The surface that the binder covers combines a loop near the target's amino terminus, one face of a helix, and the stretch of chain leading from that helix into a strand. The target is a phage major tail protein of the TP901-1 family from Bacillales, or possibly one domain of it, and the binder is a nanobody, numbered sequentially along its chain.

Target sequence: MAKGVNFLLFVNTGTDAVPTWTKVAGQKGGTLTREYDTIDVTSKDNMGWNDEEYGNASWSIEADGLLVEDDAGFLALEAAFEGAEYVKVRFQTQAGNNYEGSAIISDFSVEAPYDDSATYSLTLNGKGAYTKTVTP

Starting nanobody: QVQLVESGGGLVQPGGSLRLSCAASGFTFKKNRMSWVRQAPGEGFEWVSSIFPASLTIDGDSAKGRFTTSRDDAKNTLYLQMSNLQPEDTGVYYCATASQSEGQYGRDSWGQGTQVTVSS

The two are predicted to dock like this:
């Protein structure tokens, strides 16, 4: 297979003032979604045509992979989910772009099939805006 | 209130060893990630290591192979065993926590630090 890992999820496992971005091990897939809500402003004067304005922006990350139970990235996410805590995360593209922000973990699952490797799946919903930086 | 008190620093010859301790109080130590951070004279802060509950450690590049981070949850104490110290390891070493037991991620508490000096 010629595919490389193009997008990586990291969680801050250091301090807020001196962060340490720890990769979540075993990651197989990751998707950053960014979207606007739309506000229907169709009025009686639009003559049967739709009209919309931009609403609030949001972002989310979906990630999945093979479970590595002693992995520090996994443990940090599991601890945050169990405590209903925010996490500071970084989603890194192959080009070195980092999308960083605070998020909640809205879904966190582990599947442990009898005769196959255990996997994890999670959804991060962004709290406020993300920032974008470039790793040199 | 969270209190972190580092000790065990001192003057050591190159190649020497020191064991730093951090006494913690005011939070549920065993449920919290702990970190060592250092600052060389005239420089910024450098993260050294973090240790999670159940003693899982993550080491920075400067710590790998030379420093061992450990914790004693019965004594609420964090340790940094440093070996093969070199002059570039000179600095103030801080114990820190980003406690999640208070319901807030990213709120750091820091000790006052302990000085490590490696004379060449």
């Amino acid at each position: 297979m010629a595919k490389g890992v193009n997008f990586l999820l990291f969680v801050n496992t250091g301090t807020d003032a001196v962060p340490t971005w720890t990769k979540v091990a075993g990651q197989k897939g990751g998707t950053l979604t960014r979207e606007y809500d739309t506000i229907d402003v169709t009025s009686k004067d639009n003559m049967g045509w739709n009209d919309e304005e931009y609403g609030n922006a949001s972002w989310s990350i979906e990630a999945d992979g093979l479970l590595v139970e002693d992995d520090a990235g996994f443990l940090a996410l599991e601890a945050a989910f169990e405590g209903a805590e925010y996490v500071k995360v970084r989603f890194q593209t192959q080009a070195g772009n980092n999308y960083e922000g605070s998020a909640i973990i809205s879904d966190f699952s582990v599947e442990a099939p009898y005769d196959d490797s255990a996997t994890y799946s999670l959804t991060l919903n962004g709290k406020g805006a993300y920032t974008k930086t470039v790793t040199p | 209130q969270v209190q972190l008190v580092e000790s065990g620093g001192g003057l050591v010859q190159p190649g020497g060893s020191l064991r730093l301790s951090c006494a913690a109080s005011g939070f549920t130590f065993k449920k919290n990630r702990m970190s060592w951070v250092r600052q060389a004279p005239g420089e910024g802060f450098e993260w050294v290591s973090s240790i999670f509950p159940a003693s899982l450690t993550i080491d920075g590049d400067s710590a790998k192979g030379r420093f061992t981070t450990s914790r004693d949850d019965a004594k609420n104490t964090l340790y940094l065993q440093m070996s093969n110290l070199q002059p570039e390891d000179t600095g103030v070493y801080y114990c820190a926590t980003a406690s999640q037991s208070e319901g807030q991620y990213g709120r750091d508490s820091w000790g006052q630090g302990t000085q490590v000096t490696v004379s060449s």

All structures and outcomes are computed, and nothing has been measured in the laboratory. Each mutant is made from, and compared with, the working design, the best obtained up to that point. Mutated residues always belong to the binder.

The first mutant combines p.Phe52Gln, p.Gly103Asn and p.Gly106Ala. In CDR2, Phe52 rests on target Ala76; in CDR3, Gly103 has no stable contact and Gly106 grazes target Asp16. Predicted engagement with the target fades. Gln52 still meets Ala76, but binder Tyr105 loses target Tyr86. A polar amide may cover the helix less well than a ring, although losing the flexible glycines could also matter.

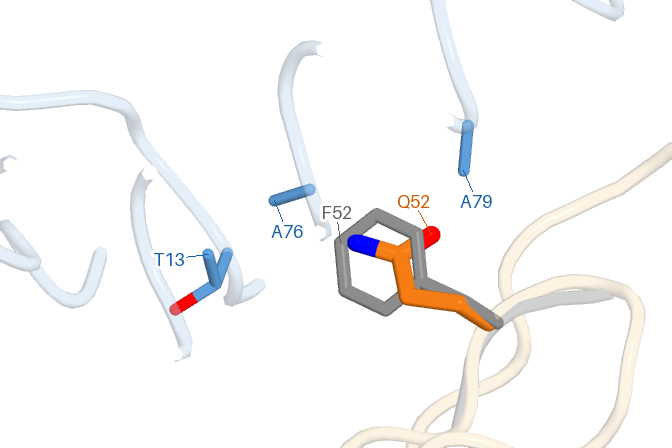
The p.Phe52Gln site beside target Thr13, Ala76 and Ala79, with the old side chain gray, the new one orange and target residues blue. Throughout, dashed lines are the polar contacts of just the one model drawn; the text follows the consensus of the predictions, so the two can differ.

The next carries p.Ser50Arg, p.Leu56His and p.Gly106Val. In CDR2, Ser50 hydrogen-bonds to the backbone of target Thr13 and Leu56 lies against target Leu75, while Gly106 skims Asp16. This mutant is predicted to bind far worse. It cannot be placed on the target with confidence; arginine may be too long for the space serine occupies.

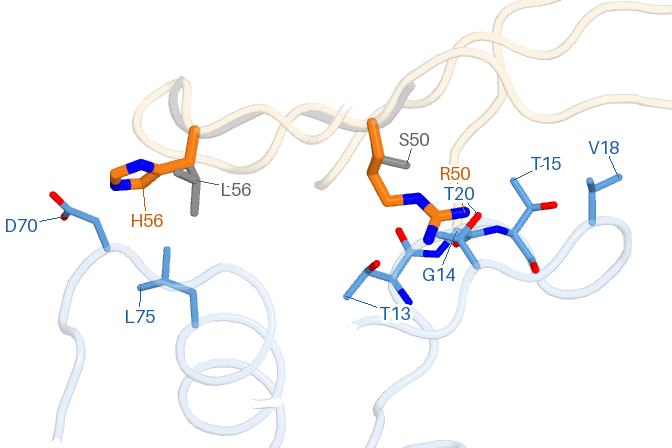
The p.Ser50Arg and p.Leu56His sites near target Thr13, Gly14 and Leu75.

Another joins p.Ser50Pro, p.Phe52Met, p.Ile58Val and p.Asp108Asn. Besides the Ser50 and Phe52 contacts, this involves Ile58 in CDR2, which touches target Thr13 and Ala72, and Asp108 in CDR3, which bonds to the backbone of target Asp16 and Ala17. Predicted affinity shows a steep decline. No reliable binding geometry emerges; proline lacks serine's hydroxyl, but its share of the loss is unknown.

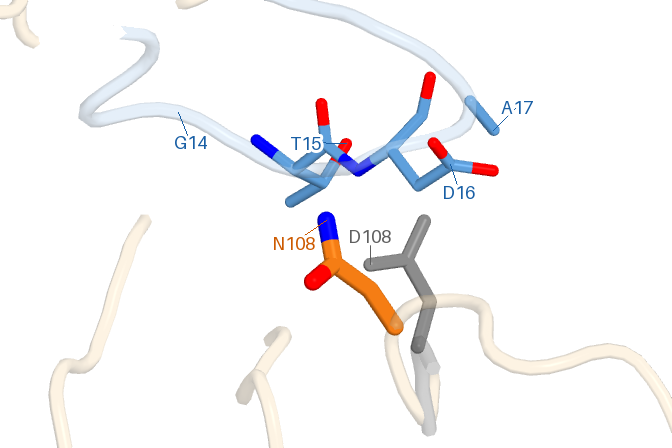
The p.Asp108Asn site beside target Thr15, Asp16 and Ala17.

The mutations p.Leu56Thr, p.Gln104Tyr, p.Tyr105Gly and p.Asp108Gly come together. Gln104 has no settled partner, Tyr105 lies along target Tyr86, Val87 and Lys88, and Leu56 and Asp108 hold the helix and loop respectively. Relative to the working design, the modelled interaction is weaker. The placement is uncertain, plausibly because several contacting side chains shrink at once.

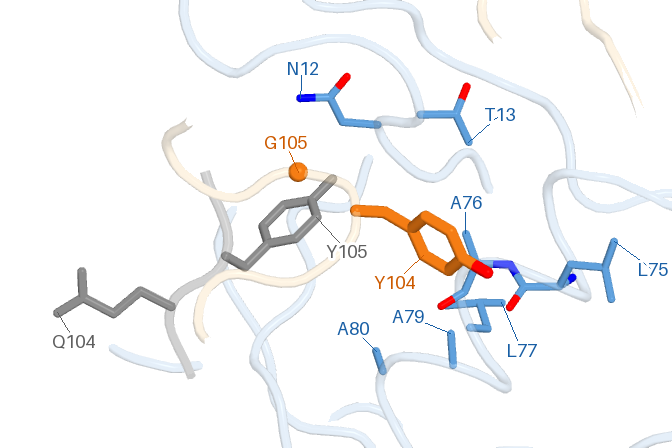
The p.Gln104Tyr and p.Tyr105Gly sites, drawn with target Asn12, Thr13 and Ala76.

With p.Ser50Arg, p.Tyr105Arg and p.Gly106Tyr, the affected contacts are those with target Thr13, Tyr86 to Lys88, and Asp16, in that order. It would seem that predicted affinity ends up much lower. The complex is poorly defined. Arg50 is again a suspect, though an arginine near target Lys88 could also be unfavorable.

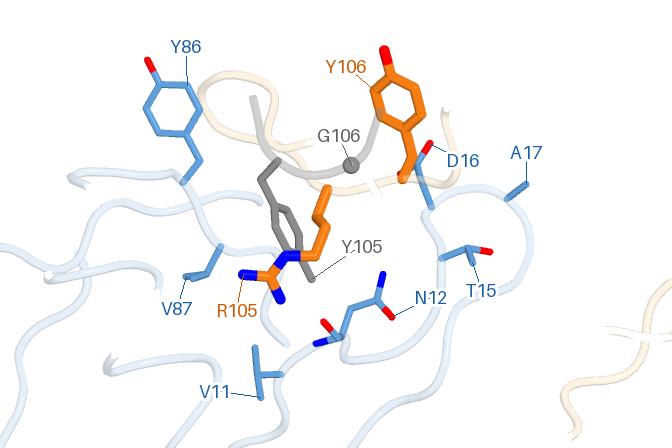
The p.Tyr105Arg and p.Gly106Tyr sites near target Asp16, Tyr86 and Val87.

The pair p.Ile58Tyr and p.Asp108Gly replaces the side chain lying between target Thr13 and Ala72 and the one bonded to the Asp16 and Ala17 backbone. Engagement is predicted to fade sharply. No dependable orientation is found. Tyrosine may crowd the gap between loop and helix, but its effect is not isolated.

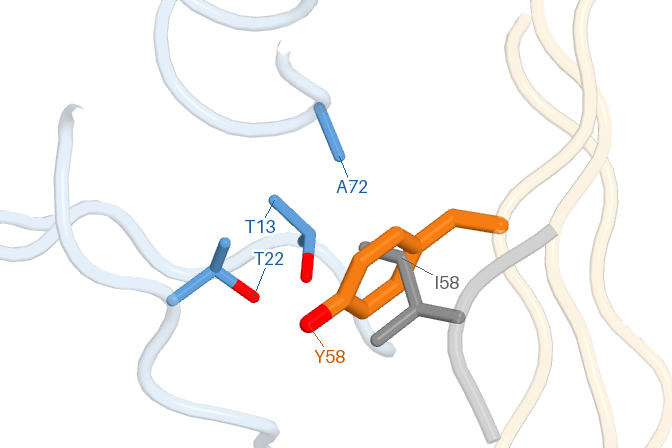
The p.Ile58Tyr site among target Thr13, Thr22 and Ala72.

In the mutant bearing p.Ser35Asp and p.Tyr105Leu, the original CDR1 serine brushes target Gly14 and Thr15, and the tyrosine covers Tyr86 to Lys88. The prediction is for much poorer binding. With no trustworthy arrangement to inspect, a partly buried charge at position 35 is only a possible cause.

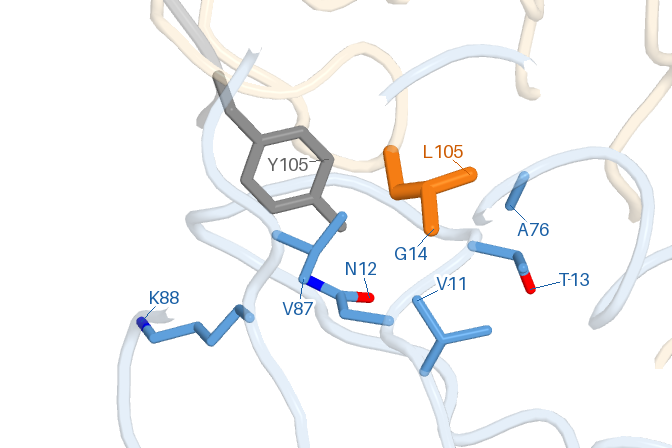
The p.Tyr105Leu site near target Asn12, Val87 and Lys88.

Next come p.Arg33Gln, p.Phe52Trp and p.Asp108Ile. Arg33 in CDR1 bonds to the backbone of target Gly14, Phe52 meets Ala76, and Asp108 grips the loop at Asp16. Computed affinity registers a large decline. The docking is unresolved; the mutant removes hydrogen-bonding groups and enlarges the ring facing the helix, and either might contribute.

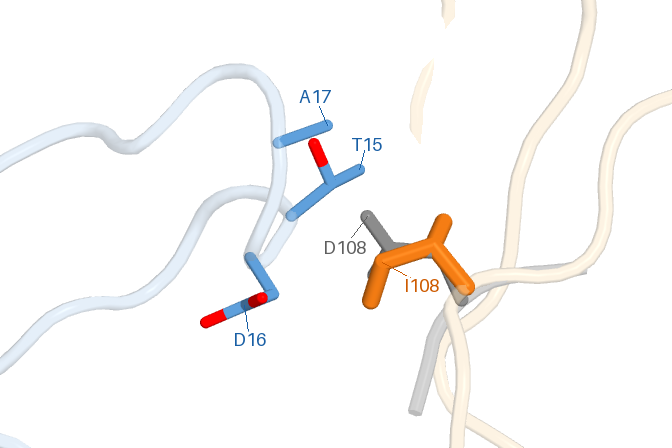
The p.Asp108Ile site beside target Thr15, Asp16 and Ala17.

The mutations p.Pro53Arg and p.Gln100Ser alter a CDR2 proline without lasting contacts and a CDR3 glutamine that leans on target Glu85. Against the working design, the predicted interaction is stronger. Arg53 hydrogen-bonds to the backbone of target Gly83 and Ala84, and its own backbone bonds to Glu85, something proline cannot do as a donor. Ser100 makes no stable contact. Binder Arg33 exchanges Gly14 for a salt bridge with Glu85, and Phe52 gains Ala80 and Glu85. Arginine probably suits the exposed carbonyls at the helix end. Both mutations are carried forward.

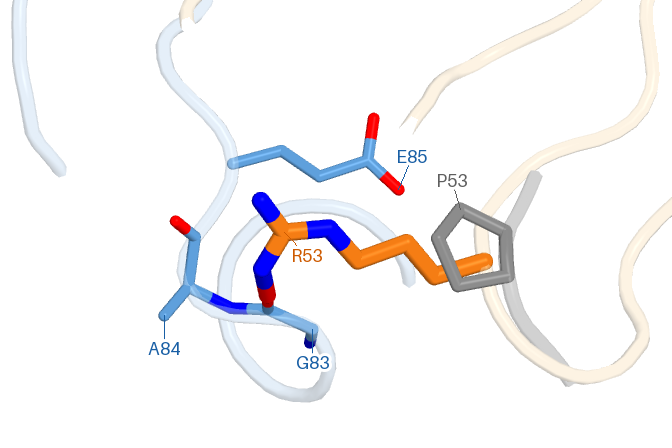
The p.Pro53Arg site beside target Gly83, Ala84 and Glu85.

To this design are added p.Phe52Tyr, p.Ile58Val, p.Ala98Met and p.Asp108Gly. Phe52 now covers target Ala76, Ala79, Ala80 and Glu85, Ile58 touches Thr13 and Ala76, and Ala98 in CDR3 is free. Asp108 bonds to the target loop but sits near the like charge of Asp16. Affinity appears higher in the prediction. Tyr52 keeps the ring's contacts, Val58 settles on target Ala72, Leu75 and Ala76, and Met98 touches Lys88 and pairs backbone to backbone with Asp16. Gly108 withdraws from the target, perhaps relieving repulsion. All four are kept, including Val58 and Gly108, which previously appeared in poorer mutants.

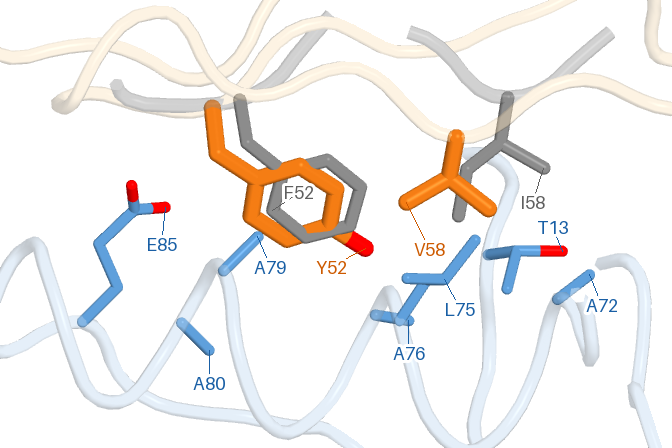
The p.Phe52Tyr and p.Ile58Val sites along target Ala72, Leu75, Ala76, Ala79 and Ala80.

The following mutant has p.Arg33Ala, p.Ala54Lys and p.Ser99His. Arg33 by now only grazes target Asn12 and Glu85, Ala54 in CDR2 touches Glu82, and Ser99 in CDR3 skims Asp16. Modelled engagement intensifies. His99 hydrogen-bonds to Asp16, Lys54 lies across Glu82 and Gly83, and Ala33 remains marginal. The new bond and a positive charge near an acidic residue are both plausible contributors. This becomes the working design.

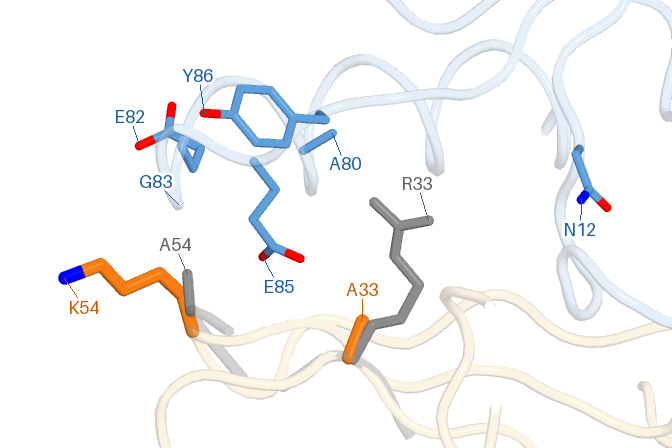
The p.Arg33Ala and p.Ala54Lys sites near target Asn12, Glu82, Gly83 and Glu85.

The set p.Lys54Arg, p.Met98Asn and p.Gln104Tyr changes the lysine on target Glu82 and Gly83, the methionine paired with the Asp16 backbone, and a glutamine still without a partner. The mutant is expected to bind far worse. Arg54 bonds to the Glu82 backbone, Asn98 retains the pairing, and Tyr104 reaches target Tyr86, Lys88 and Lys127. However, binder Tyr52 loses Ala76 and Arg53 loses its bond to Ala84. These contacts hardly explain so large a drop, though CDR2 may be less well seated.

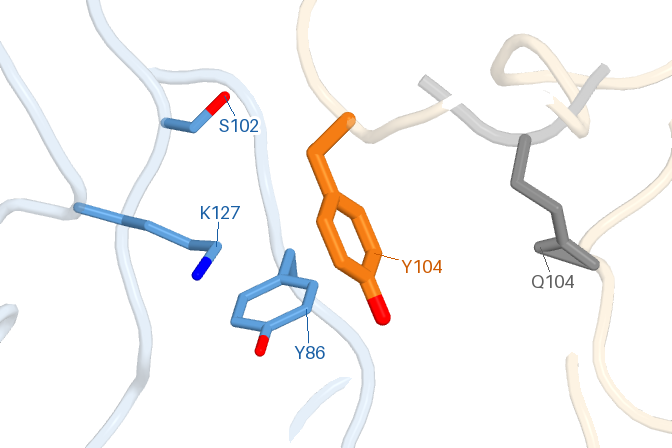
The p.Gln104Tyr site beside target Tyr86, Ser102 and Lys127.

The mutations p.Gln104Glu, p.Tyr105Gly and p.Arg107Pro fall on CDR3 residues that have no persistent target contact at this stage. The computed affinity shows an improvement over the working design. Glu104 forms a salt bridge with target Lys88, hydrogen-bonds to Ser102 and lies against Tyr86 and Lys127. The nearby lysines probably outweigh its proximity to Asp16. Gly105 and Pro107 stay clear of the target but may shape the loop. All three are retained.

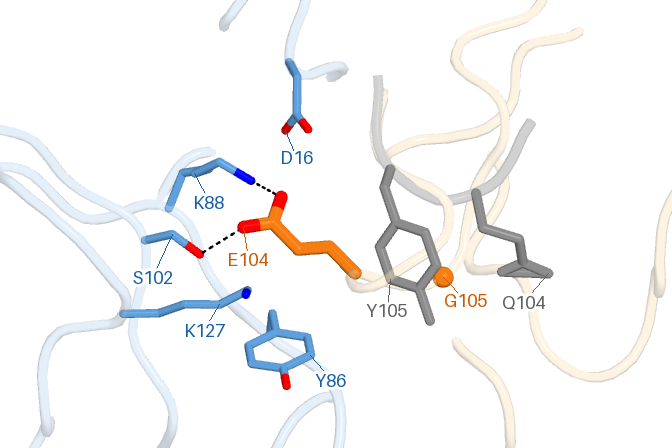
The p.Gln104Glu and p.Tyr105Gly sites near target Asp16, Tyr86, Lys88, Ser102 and Lys127.

Two mutations, p.Lys30Ser and p.Met98Ala, replace a CDR1 lysine with no regular contact and the methionine whose backbone pairs with target Asp16. Relative to the working design, the predicted interaction is much weaker. Ala98 merely brushes target Gly14 and Thr15, and the pairing disappears, along with the bond from His99 to Asp16 and the bridge from Glu104 to Lys88. Ser30 remains free. A larger side chain at 98 may brace CDR3, although the change at 30 cannot be excluded.

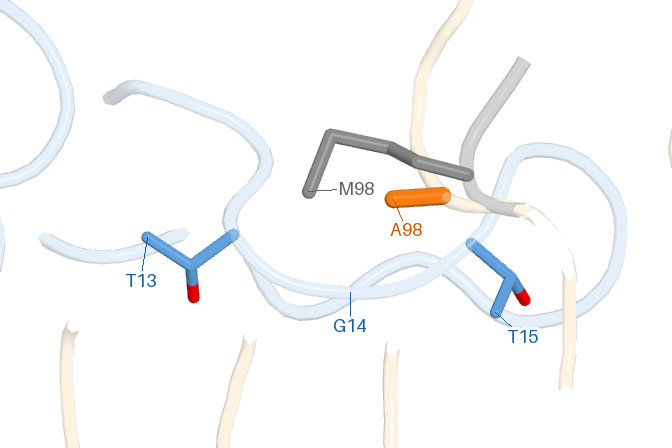
The p.Met98Ala site beside target Thr13, Gly14 and Thr15.

A further mutant combines p.Leu56Lys, p.Thr97Asp and p.Glu104Ile. Leu56 now rests on target Ala79 and Glu82, Thr97 in CDR3 grazes Thr15, and Glu104 bridges to Lys88. It would seem that these leave modelled affinity lower. Lys56 gains a salt bridge with Glu82, but binder Lys54 loses that partner. Ile104 finds no contact, Asp97 stays peripheral, and His99 and Ser100 lose hydrogen bonds to target Asp16. A loosened CDR3 is the likely cost.

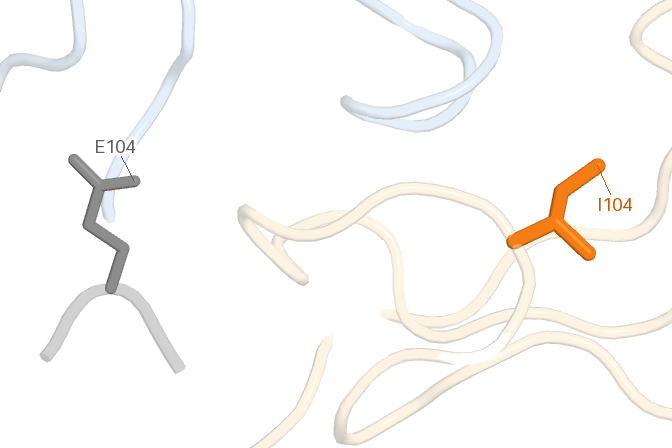
The p.Glu104Ile site, with no target residue close enough to be drawn.

With p.Ala33Asp, p.Ser35Ala, p.Leu56Tyr and p.Ser100Met, the original Ala33 skims target Glu85, Ser35 skims Thr13 to Thr15, Leu56 covers Ala79 and Glu82, and the Ser100 backbone bonds to Asp16. Engagement with the target is predicted to fade. Tyr56 preserves the leucine's contacts, but Met100 loses the bond and Asp33 brings a like charge near Glu85. Binder Arg53 gains a salt bridge with Glu85 while losing its bond to Gly83, and Tyr52 loses Ala80 and Glu85. Repulsion may be disturbing this region.

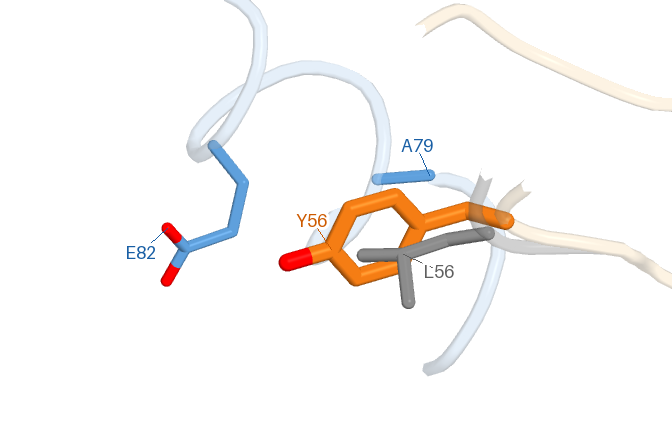
The p.Leu56Tyr site against target Ala79 and Glu82.

The mutations p.Ser35Ile, p.Tyr52Ser, p.His99Phe and p.Ser100Ile affect the serine beside the target loop, the ring on the helix alanines, the histidine bonded to Asp16 and the Tyr86 backbone, and the serine bonded to Asp16. Binding is predicted to be far worse. No credible complex results, probably because the helix loses its aromatic cover while phenylalanine cannot reproduce histidine's side-chain bonds.

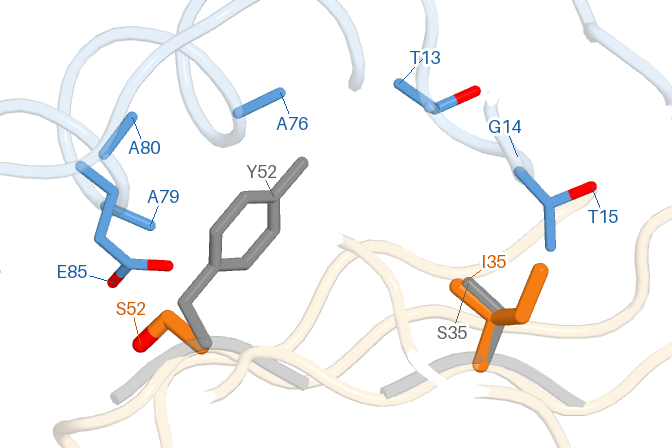
The p.Tyr52Ser and p.Ser35Ile sites near target Thr13 to Thr15, Ala76, Ala79 and Ala80.

The best design overall is the one completed by p.Gln104Glu, p.Tyr105Gly and p.Arg107Pro. It is predicted to bind far better than the starting nanobody, with a confidently modelled interface.

Final nanobody: QVQLVESGGGLVQPGGSLRLSCAASGFTFKKNAMSWVRQAPGEGFEWVSSIYRKSLTVDGDSAKGRFTTSRDDAKNTLYLQMSNLQPEDTGVYYCATMHSSEGEGGPGSWGQGTQVTVSS

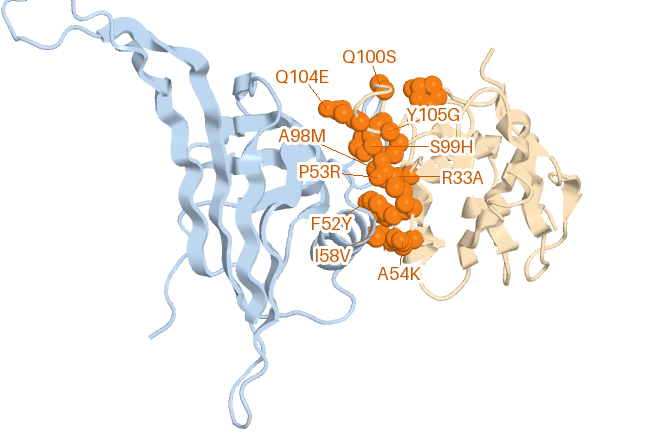
The final complex, with the target pale blue, the binder pale orange and side chains that differ from the start as orange spheres.

Although no mutation is tested alone, the predictions favor a consistent arrangement. The target helix takes an aromatic ring at binder position 52 and compact aliphatic residues at 56 and 58, while its end, Glu82 to Glu85, suits arginine at 53 and lysine at 54. The target's Thr13 to Thr20 loop is held by binder Ser50 and the framework residues Phe45, Trp47 and Trp110. Target Asp16 is best met by histidine at 99, flanked by backbone bonds from Met98 and Ser100, and target Lys88 by glutamate at 104. The predictions disfavor combinations that put bulk at 50 or 58, remove the ring at 52, shrink Met98, place an acid at 33 or 35, or exchange the polar side chains at 99 and 104 for hydrophobic ones.